# Reviewing a minibinder against a primase/polymerase domain protein

A leucine on a surface loop marks this site on the DNA primase/polymerase bifunctional N-terminal domain-containing protein from Pseudonocardiaceae. Nearby lie hydrophobic strand residues, prolines and several arginines. The starting binder, 66 residues long, meets this surface with three helices, a connecting loop and its tail. All structures and outcomes here are a model's predictions, plausible but untested by experiment.

Target sequence: MSVDHDLGTKRPTSTPVDYRRTFGWPVHWRNGTLNFVIGAGIGAVAVPRARAEQVLENLARQGCRGPALSVPTKHGSVVIFLVEADILGSDAEFLPRDVRVLTAGTSIPMPGTHGPADLARWIVPPDPQQRWLPSLTAVLAAIRSAGRYR

Starting binder: SGEEREEEEKIKLLSVEVTGENEEESLDEIEKLVIRAARRKGYNLARARRVYRRIIKFYKDQPFIN

The predicted pose of the binder on its target:
């Protein structure tokens, strides 16, 4: 039996998560990446990495923490907050222009169980023991409270 | 070959590490950092560029910001 004492393995690995079984999330493989297509009452709000720390602090203060993941983009990383959304997906007024409420049908790359090439990572991982998502309204309020910064 | 596959896995690990250390940079700027790191490790640079570009292809097309 080979020894598994790899203290200081060269890189962190994604935590294996069975998103469909544990949370009921519709995930699928696409181009070697595990993807979640938002919809069916689950939405997402994308915030540039630079704003995300203040948004996370506001959410914690309000008792509204939920899953948040970092995803690289061609313009730098964004943080995507998963939310419980209404069916019609109304946009809140007065959001910063670099914040986007993602439309139903958008694919979000999820940290997977299979590859070291999984560039998405959880900043706040989903909690199998607390599966509720914060409301879109609560997350938008946290973003507005942080929006006085650019 | 097995050696080429092994080097590709090392390049994948390197790419994940460099990307995570440079979250403020665009994926195109991170490519330069990955190639620089691959050179220091003695990896084939054309292979490193190809592997990195394959990894980021999905992410470059995502419209998460304006």
């Amino acid at each position: 039996m080979s020894v598994d004492h790899d203290l200081g393995t060269k890189r962190p690995t994604s935590t294996p998560v069975d998103y469909r079984r544990t949370f009921g999330w519709p995930v699928h493989w696409r181009n070697g990446t595990l993807n979640f297509v938002i919809g069916a009452g689950i939405g997402a709000v994308a915030v540039p990495r630079a704003r995300a720390e203040q948004v996370l602090e506001n959410l914690a203060r309000q008792g509204c923490r939920g899953p948040a993941l970092s995803v690289p983009t061609k313009h730098g990383s964004v943080v995507i907050f998963l939310v419980e959304a209404d069916i019609l997906g109304s946009d809140a007024e007065f959001l910063p222009r670099d914040v986007r409420v993602l439309t139903a049908g958008t694919s979000i790359p999820m940290p997977g169980t299979h590859g070291p090439a999984d560039l998405a990572r959880w900043i706040v991982p989903p909690d199998p023991q607390q599966r509720w998502l914060p409301s879109l309204t609560a997350v938008l309020a946290a973003i507005r409270s942080a929006g006085r910064y650019r | 070959s097995g050696e080429e596959r092994e080097e590709e896995e090392k390049i994948k690990l390197l790419s994940v590490e460099v990307t995570g250390e440079n979250e403020e940079e665009s994926l195109d700027e991170i490519e330069k950092l990955v190639i620089r790191a691959a050179r220091r490790k003695g990896y084939n640079l054309a292979r490193a560029r190809r592997v990195y570009r394959r990894i980021i292809k999905f992410y470059k097309d995502q419209p998460f910001i304006n």

Each round mutates the running best binder, and mutations carry forward only when the variant takes its place.

## Round 1: I56V and K60N

Both mutations fall in binder helix 3, where I56 grazes the target's loop leucine, L119, and K60 just reaches target K74. The predicted effect is negative, so the starting design stays. The variant cannot be placed reliably, and such light original contacts do not explain the loss.

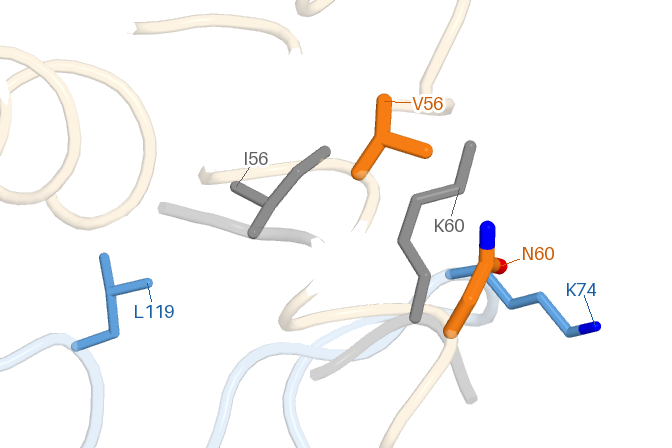
I56V and K60N near target K74 and L119, with old side chains in gray, new ones in orange and target residues in blue. Here and below, any dashes link polar atoms that lie close in one sampled model; the discussion ignores those that don't recur across predictions.

## Round 2: I55L and F58P

In helix 3, binder I55 rests on target L119, while F58 covers target T33, N35 and P109. The modelled interface improves, making this the running best. L55 keeps its contact, P58 retains only T33, and binder Q62 now meets P109. Proline may reshape the helix end and redirect the tail, although neither mutation is tested alone.

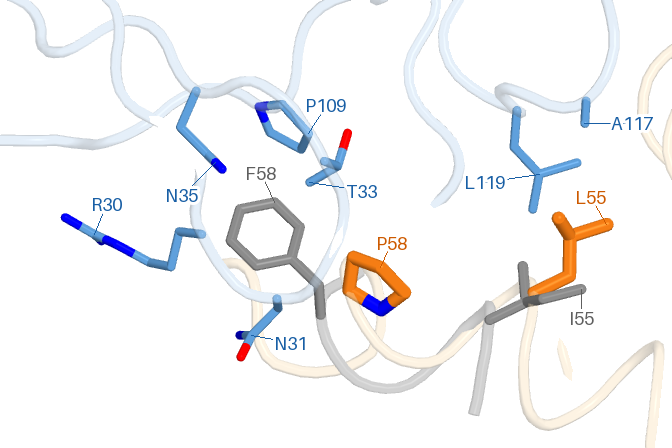
I55L and F58P with target T33, N35, P109 and L119.

## Round 3: E23W, Y59Q, Q62L and N66D

Binder loop residue E23 forms salt bridges with target R49 and R121 and backbone hydrogen bonds with S77. Y59 in helix 3 lies against target V71, P72, P109 and L119 and bonds to the A120 backbone. In the tail, Q62 contacts target P109 and N66 skims R97 and R100.

The calculation strongly disfavors this set and finds no dependable binding position. Losing both the salt bridges and a central aromatic ring is a plausible cause.

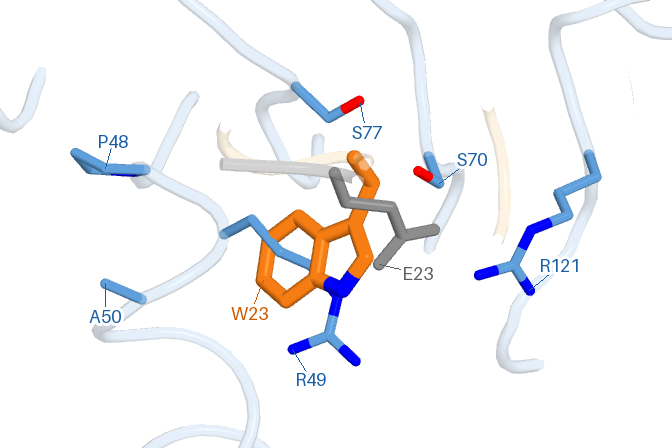
E23W overlaid on the earlier pose, near target R49, S77 and R121.

## Round 4: I56P and F64Y

Binder I56 now sits against target L119, and tail residue F64 covers a hydrophobic target patch that includes V71, V78, I80 and L102. The pair is expected to reduce affinity greatly. No reliable pose emerges. Proline lacks the backbone NH that a helix uses for hydrogen bonding, so it may disrupt helix 3 at this position, but the tyrosine's share cannot be separated.

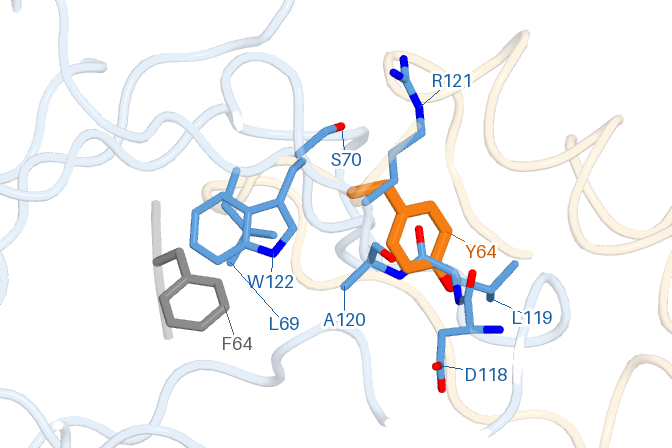
F64Y overlaid on the earlier pose, with target S70, L119, A120 and R121.

## Round 5: L13R, T19S, E23Q and E25M

In helix 1, binder L13 contacts target P116 and T19 contacts target L119. In the loop, E23 holds its salt bridges and E25 brushes target G76 and S77. The mutations are predicted to be harmless, but are not kept.

R13 still meets P116, S19 loosens from L119, and binder V16 gains a backbone hydrogen bond to target R121. Q23 hydrogen-bonds to target R49 and keeps the S77 backbone bonds, which may offset the lost charge pairing.

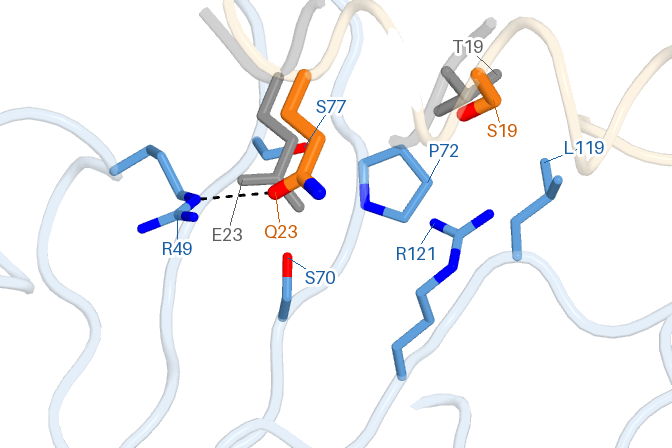
E23Q and T19S with target R49, S77, L119 and R121.

## Round 6: G20H, Q62F, F64Y and I65L

Binder G20 in helix 1 has no steady partner. In the tail, Q62 touches target P109, F64 occupies the hydrophobic patch, and I65 meets target V78. The predicted effect is positive, and all four mutations enter the running best.

H20 bonds to the target L119 backbone and leans on R121. F62 takes over much of the patch, contacting target T73, I80, L102, I108 and P109. Y64 moves to a more polar area around target H75, D98 and R100, bonding to the D98 backbone, and L65 also meets D98 and R100. The gain may come from two rings sharing the surface, from the histidine, or from both.

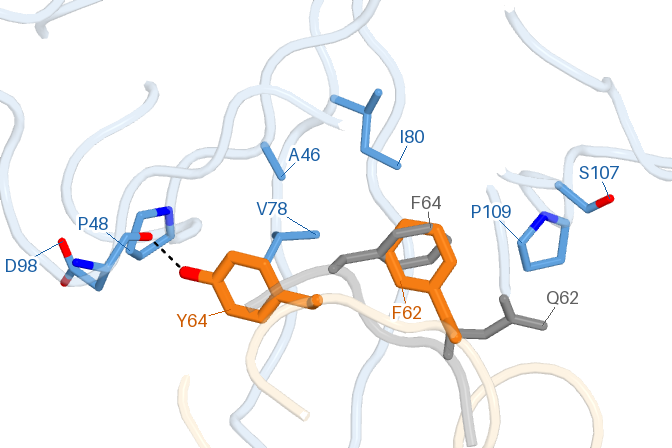
Q62F and F64Y with target A46, V78, I80, D98 and P109.

## Round 7: Y59F and K60E

Binder Y59 nestles among target V71, P72, P109 and L119, while K60 is at the edge of target K74. The modelled interface is about as good as before, and the running best stands. F59 keeps those partners and adds target A120, suggesting that the ring matters more than its hydroxyl. E60 remains peripheral despite a charge complementary to K74.

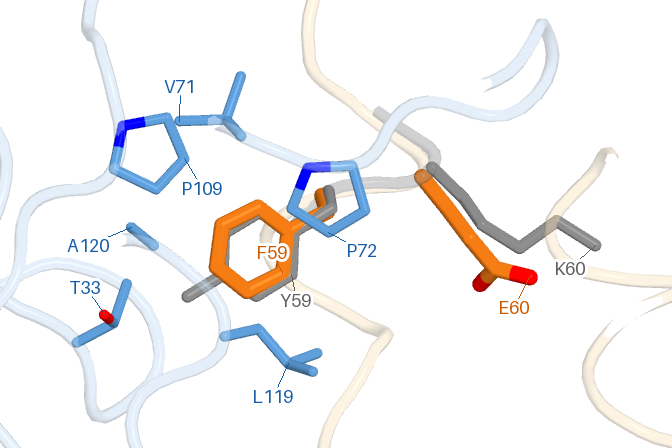
Y59F and K60E with target V71, P72, P109, L119 and A120.

## Round 8: E23Q and L65K

Binder E23 pairs with target R49 and R121, and L65 lies along target D98 and R100. Little change in affinity is expected, so neither mutation is retained. Q23 again hydrogen-bonds to R49 and the target S77 backbone, while K65 trades side-chain packing for a backbone hydrogen bond with R100. The charge at binder position 23 appears dispensable when these polar contacts remain.

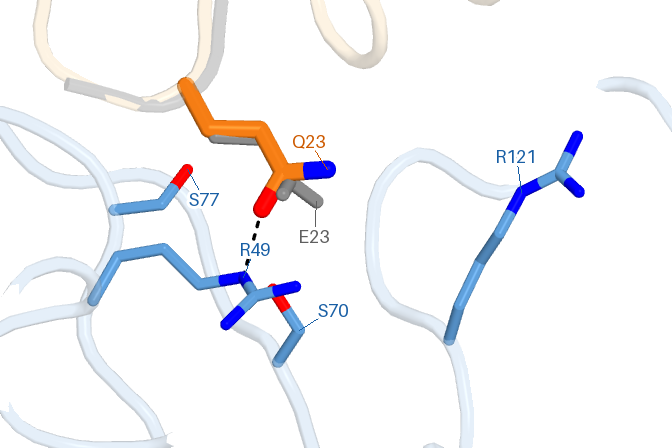
E23Q with target R49, S70, S77 and R121.

## Round 9: H20Y and Y59F

Binder H20 bonds to the target L119 backbone and touches R121, and Y59 occupies its hydrophobic seat. The calculation has no real preference, leaving the running best in place. Y20 keeps R121 but loses the hydrogen bond, F59 again adds target A120, and binder P58 reaches target P109. Either that bond contributes little or the extra packing compensates.

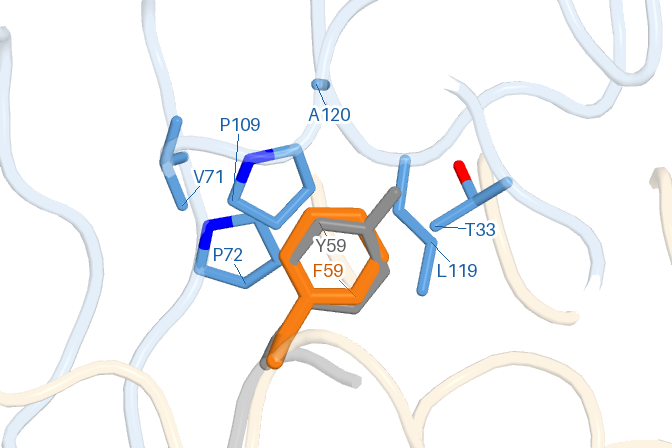
Y59F with target V71, P72, P109, L119 and A120.

## Round 10: S15K, V16E, S26K and L27E

In helix 1, binder S15 grazes target L119 and V16 presses on A117 and L119. Binder S26 skirts the target loop around K74, and L27 in helix 2 rests on target T73 and K74. The modelled interface deteriorates severely. Without a trustworthy pose the cause is uncertain, but replacing two hydrophobic contact residues with glutamates probably carries a cost for removing their charges from water.

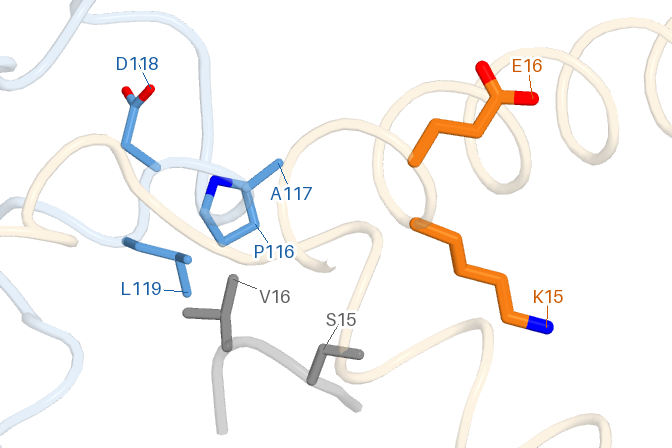
S15K and V16E overlaid on the earlier pose, beside target P116, A117, D118 and L119.

## Round 11: E24Y and S26D

In the binder loop, E24 touches target A50 and S26 lightly meets target T73, K74 and G76. The predicted effect is neutral, and the pair is dropped. Y24 adds target R49, and D26 settles against K74 and H75. Extra contact at this probably exposed edge seems to offer little.

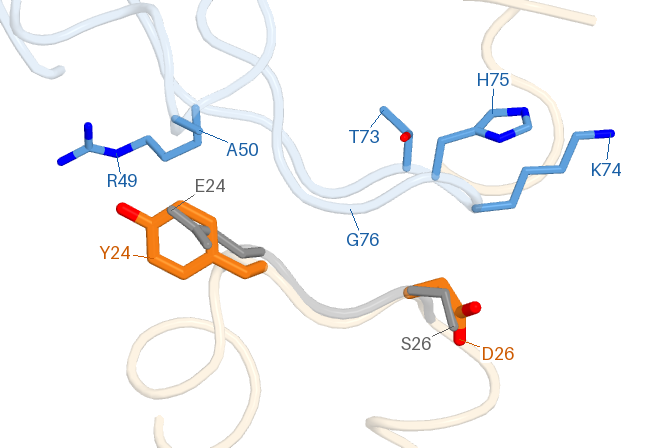
E24Y and S26D with target R49, A50, K74 and H75.

## Round 12: S26Y and Y64A

Binder S26 makes only glancing contacts, whereas Y64 touches target A46, T73, H75, V78, D98 and R100 and bonds to the D98 backbone. This combination is predicted to be harmful. A64 reaches only target L102, while Y26 lies against target K74 and H75. Losing the tail's ring and hydrogen bond is the likelier cause, though Y26 may contribute.

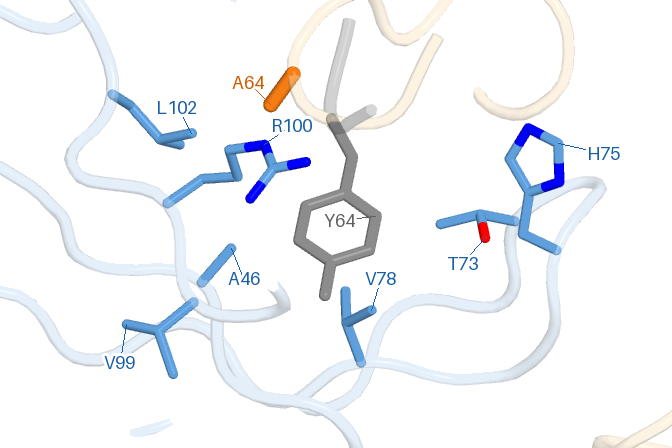
Y64A with target A46, H75, V78, R100 and L102.

## Round 13: E24L and L65F

Binder E24 sits beside target A50, and L65 beside target D98 and R100. The variant is disfavored by the calculation. L24 gains backbone hydrogen bonds with target R49 and S77, but F65 only brushes target T73. The binder shifts, taking its V16 off target A117 and L119, and this disturbed packing may outweigh the new bonds.

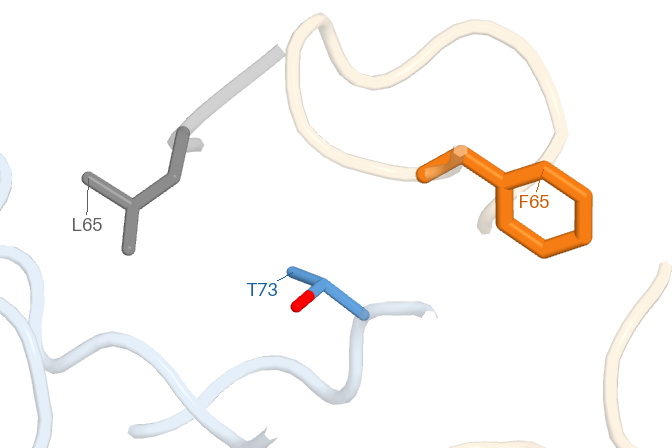
L65F near target T73, with the old binder overlaid on the new pose.

## Round 14: V16L and F62Q

Binder V16 contacts target A117 and L119, while F62 spans the hydrophobic patch. Predicted affinity stays about level, and the running best is unchanged. Q62 gives up nearly all of the ring's contacts. The pose shifts, however, with L16 adding target D118 and binder L27 forming a backbone hydrogen bond with target K74. Gains and losses may cancel, so the value of F62 remains unresolved.

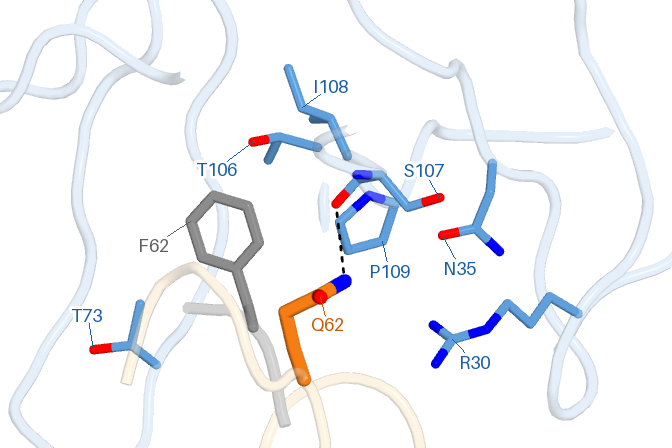
F62Q with target T73, T106, I108 and P109.

## Round 15: L55V and L65Y

Binder L55 leans on target L119, and L65 on target D98 and R100. These mutations are expected to reduce affinity. V55 still reaches L119, but Y65 scarcely meets R100, and binder F62 and Y64 lose contact with target T73 and D98, respectively. As in round 13, a ring at position 65 may fit poorly, though valine's low helix propensity could also matter.

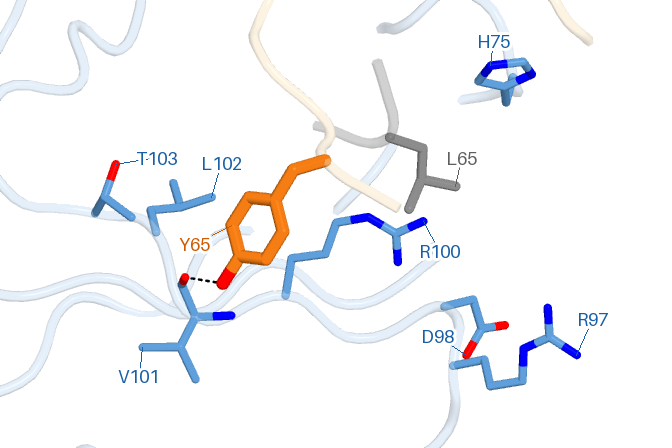
L65Y with target H75, D98, R100 and L102.

## Round 16: T19V and E25Y

Binder T19 lies against target P72 and L119, and E25 just reaches target G76. The pair is predicted to be helpful and joins the running best. Both positions keep the same partners, but binder S26 now engages target K74. Binder L27 trades K74 for target P72 and gains a backbone hydrogen bond with T73. Valine plausibly suits its nonpolar neighbors better than threonine does, although either mutation could drive the loop adjustment.

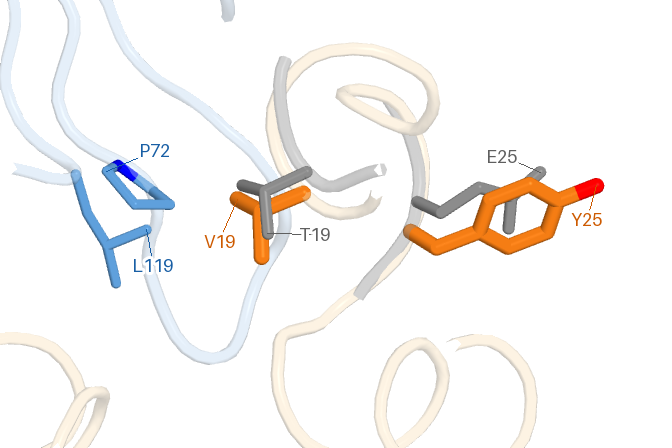
T19V and E25Y with target P72 and L119.

## The best design and what the target wants

The round 16 design is the overall best, and the calculation favors it by a wide margin over the start. It carries T19V, G20H, E25Y, I55L, F58P, Q62F, F64Y and I65L, and its interface is predicted with confidence.

Final binder: SGEEREEEEKIKLLSVEVVHENEEYSLDEIEKLVIRAARRKGYNLARARRVYRRLIKPYKDFPYLN

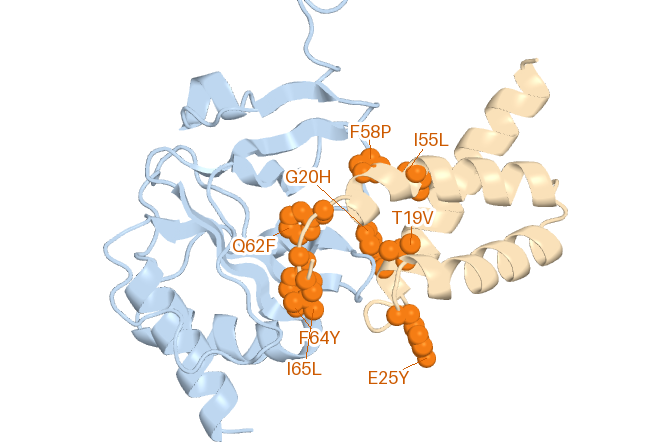
The final complex, with the target in pale blue, the binder in pale orange and side chains that differ from the start as orange spheres.

The predictions favor a nonpolar collar around target L119 and P72, built from binder V16, V19, L27, L55 and an aromatic ring at 59, either tyrosine or phenylalanine. Beside it, histidine or tyrosine at binder position 20 can rest on target R121. Position 23 suits glutamate or glutamine, which engage target R49 while preserving backbone pairing with S77.

After binder P58, the favored tail places F62 on the hydrophobic strands, Y64 within hydrogen-bonding reach of the target D98 backbone, and leucine at 65, where lysine is also tolerated. The case for a ring is stronger at 64 than at 62.

Because every variant combines mutations, the cautions are inferences. The predictions argue against glutamates at binder positions 16 and 27, proline or valine at 56, a small side chain at 64, aromatic rings at 65, and giving up the polar side chain at 23 together with the ring at 59.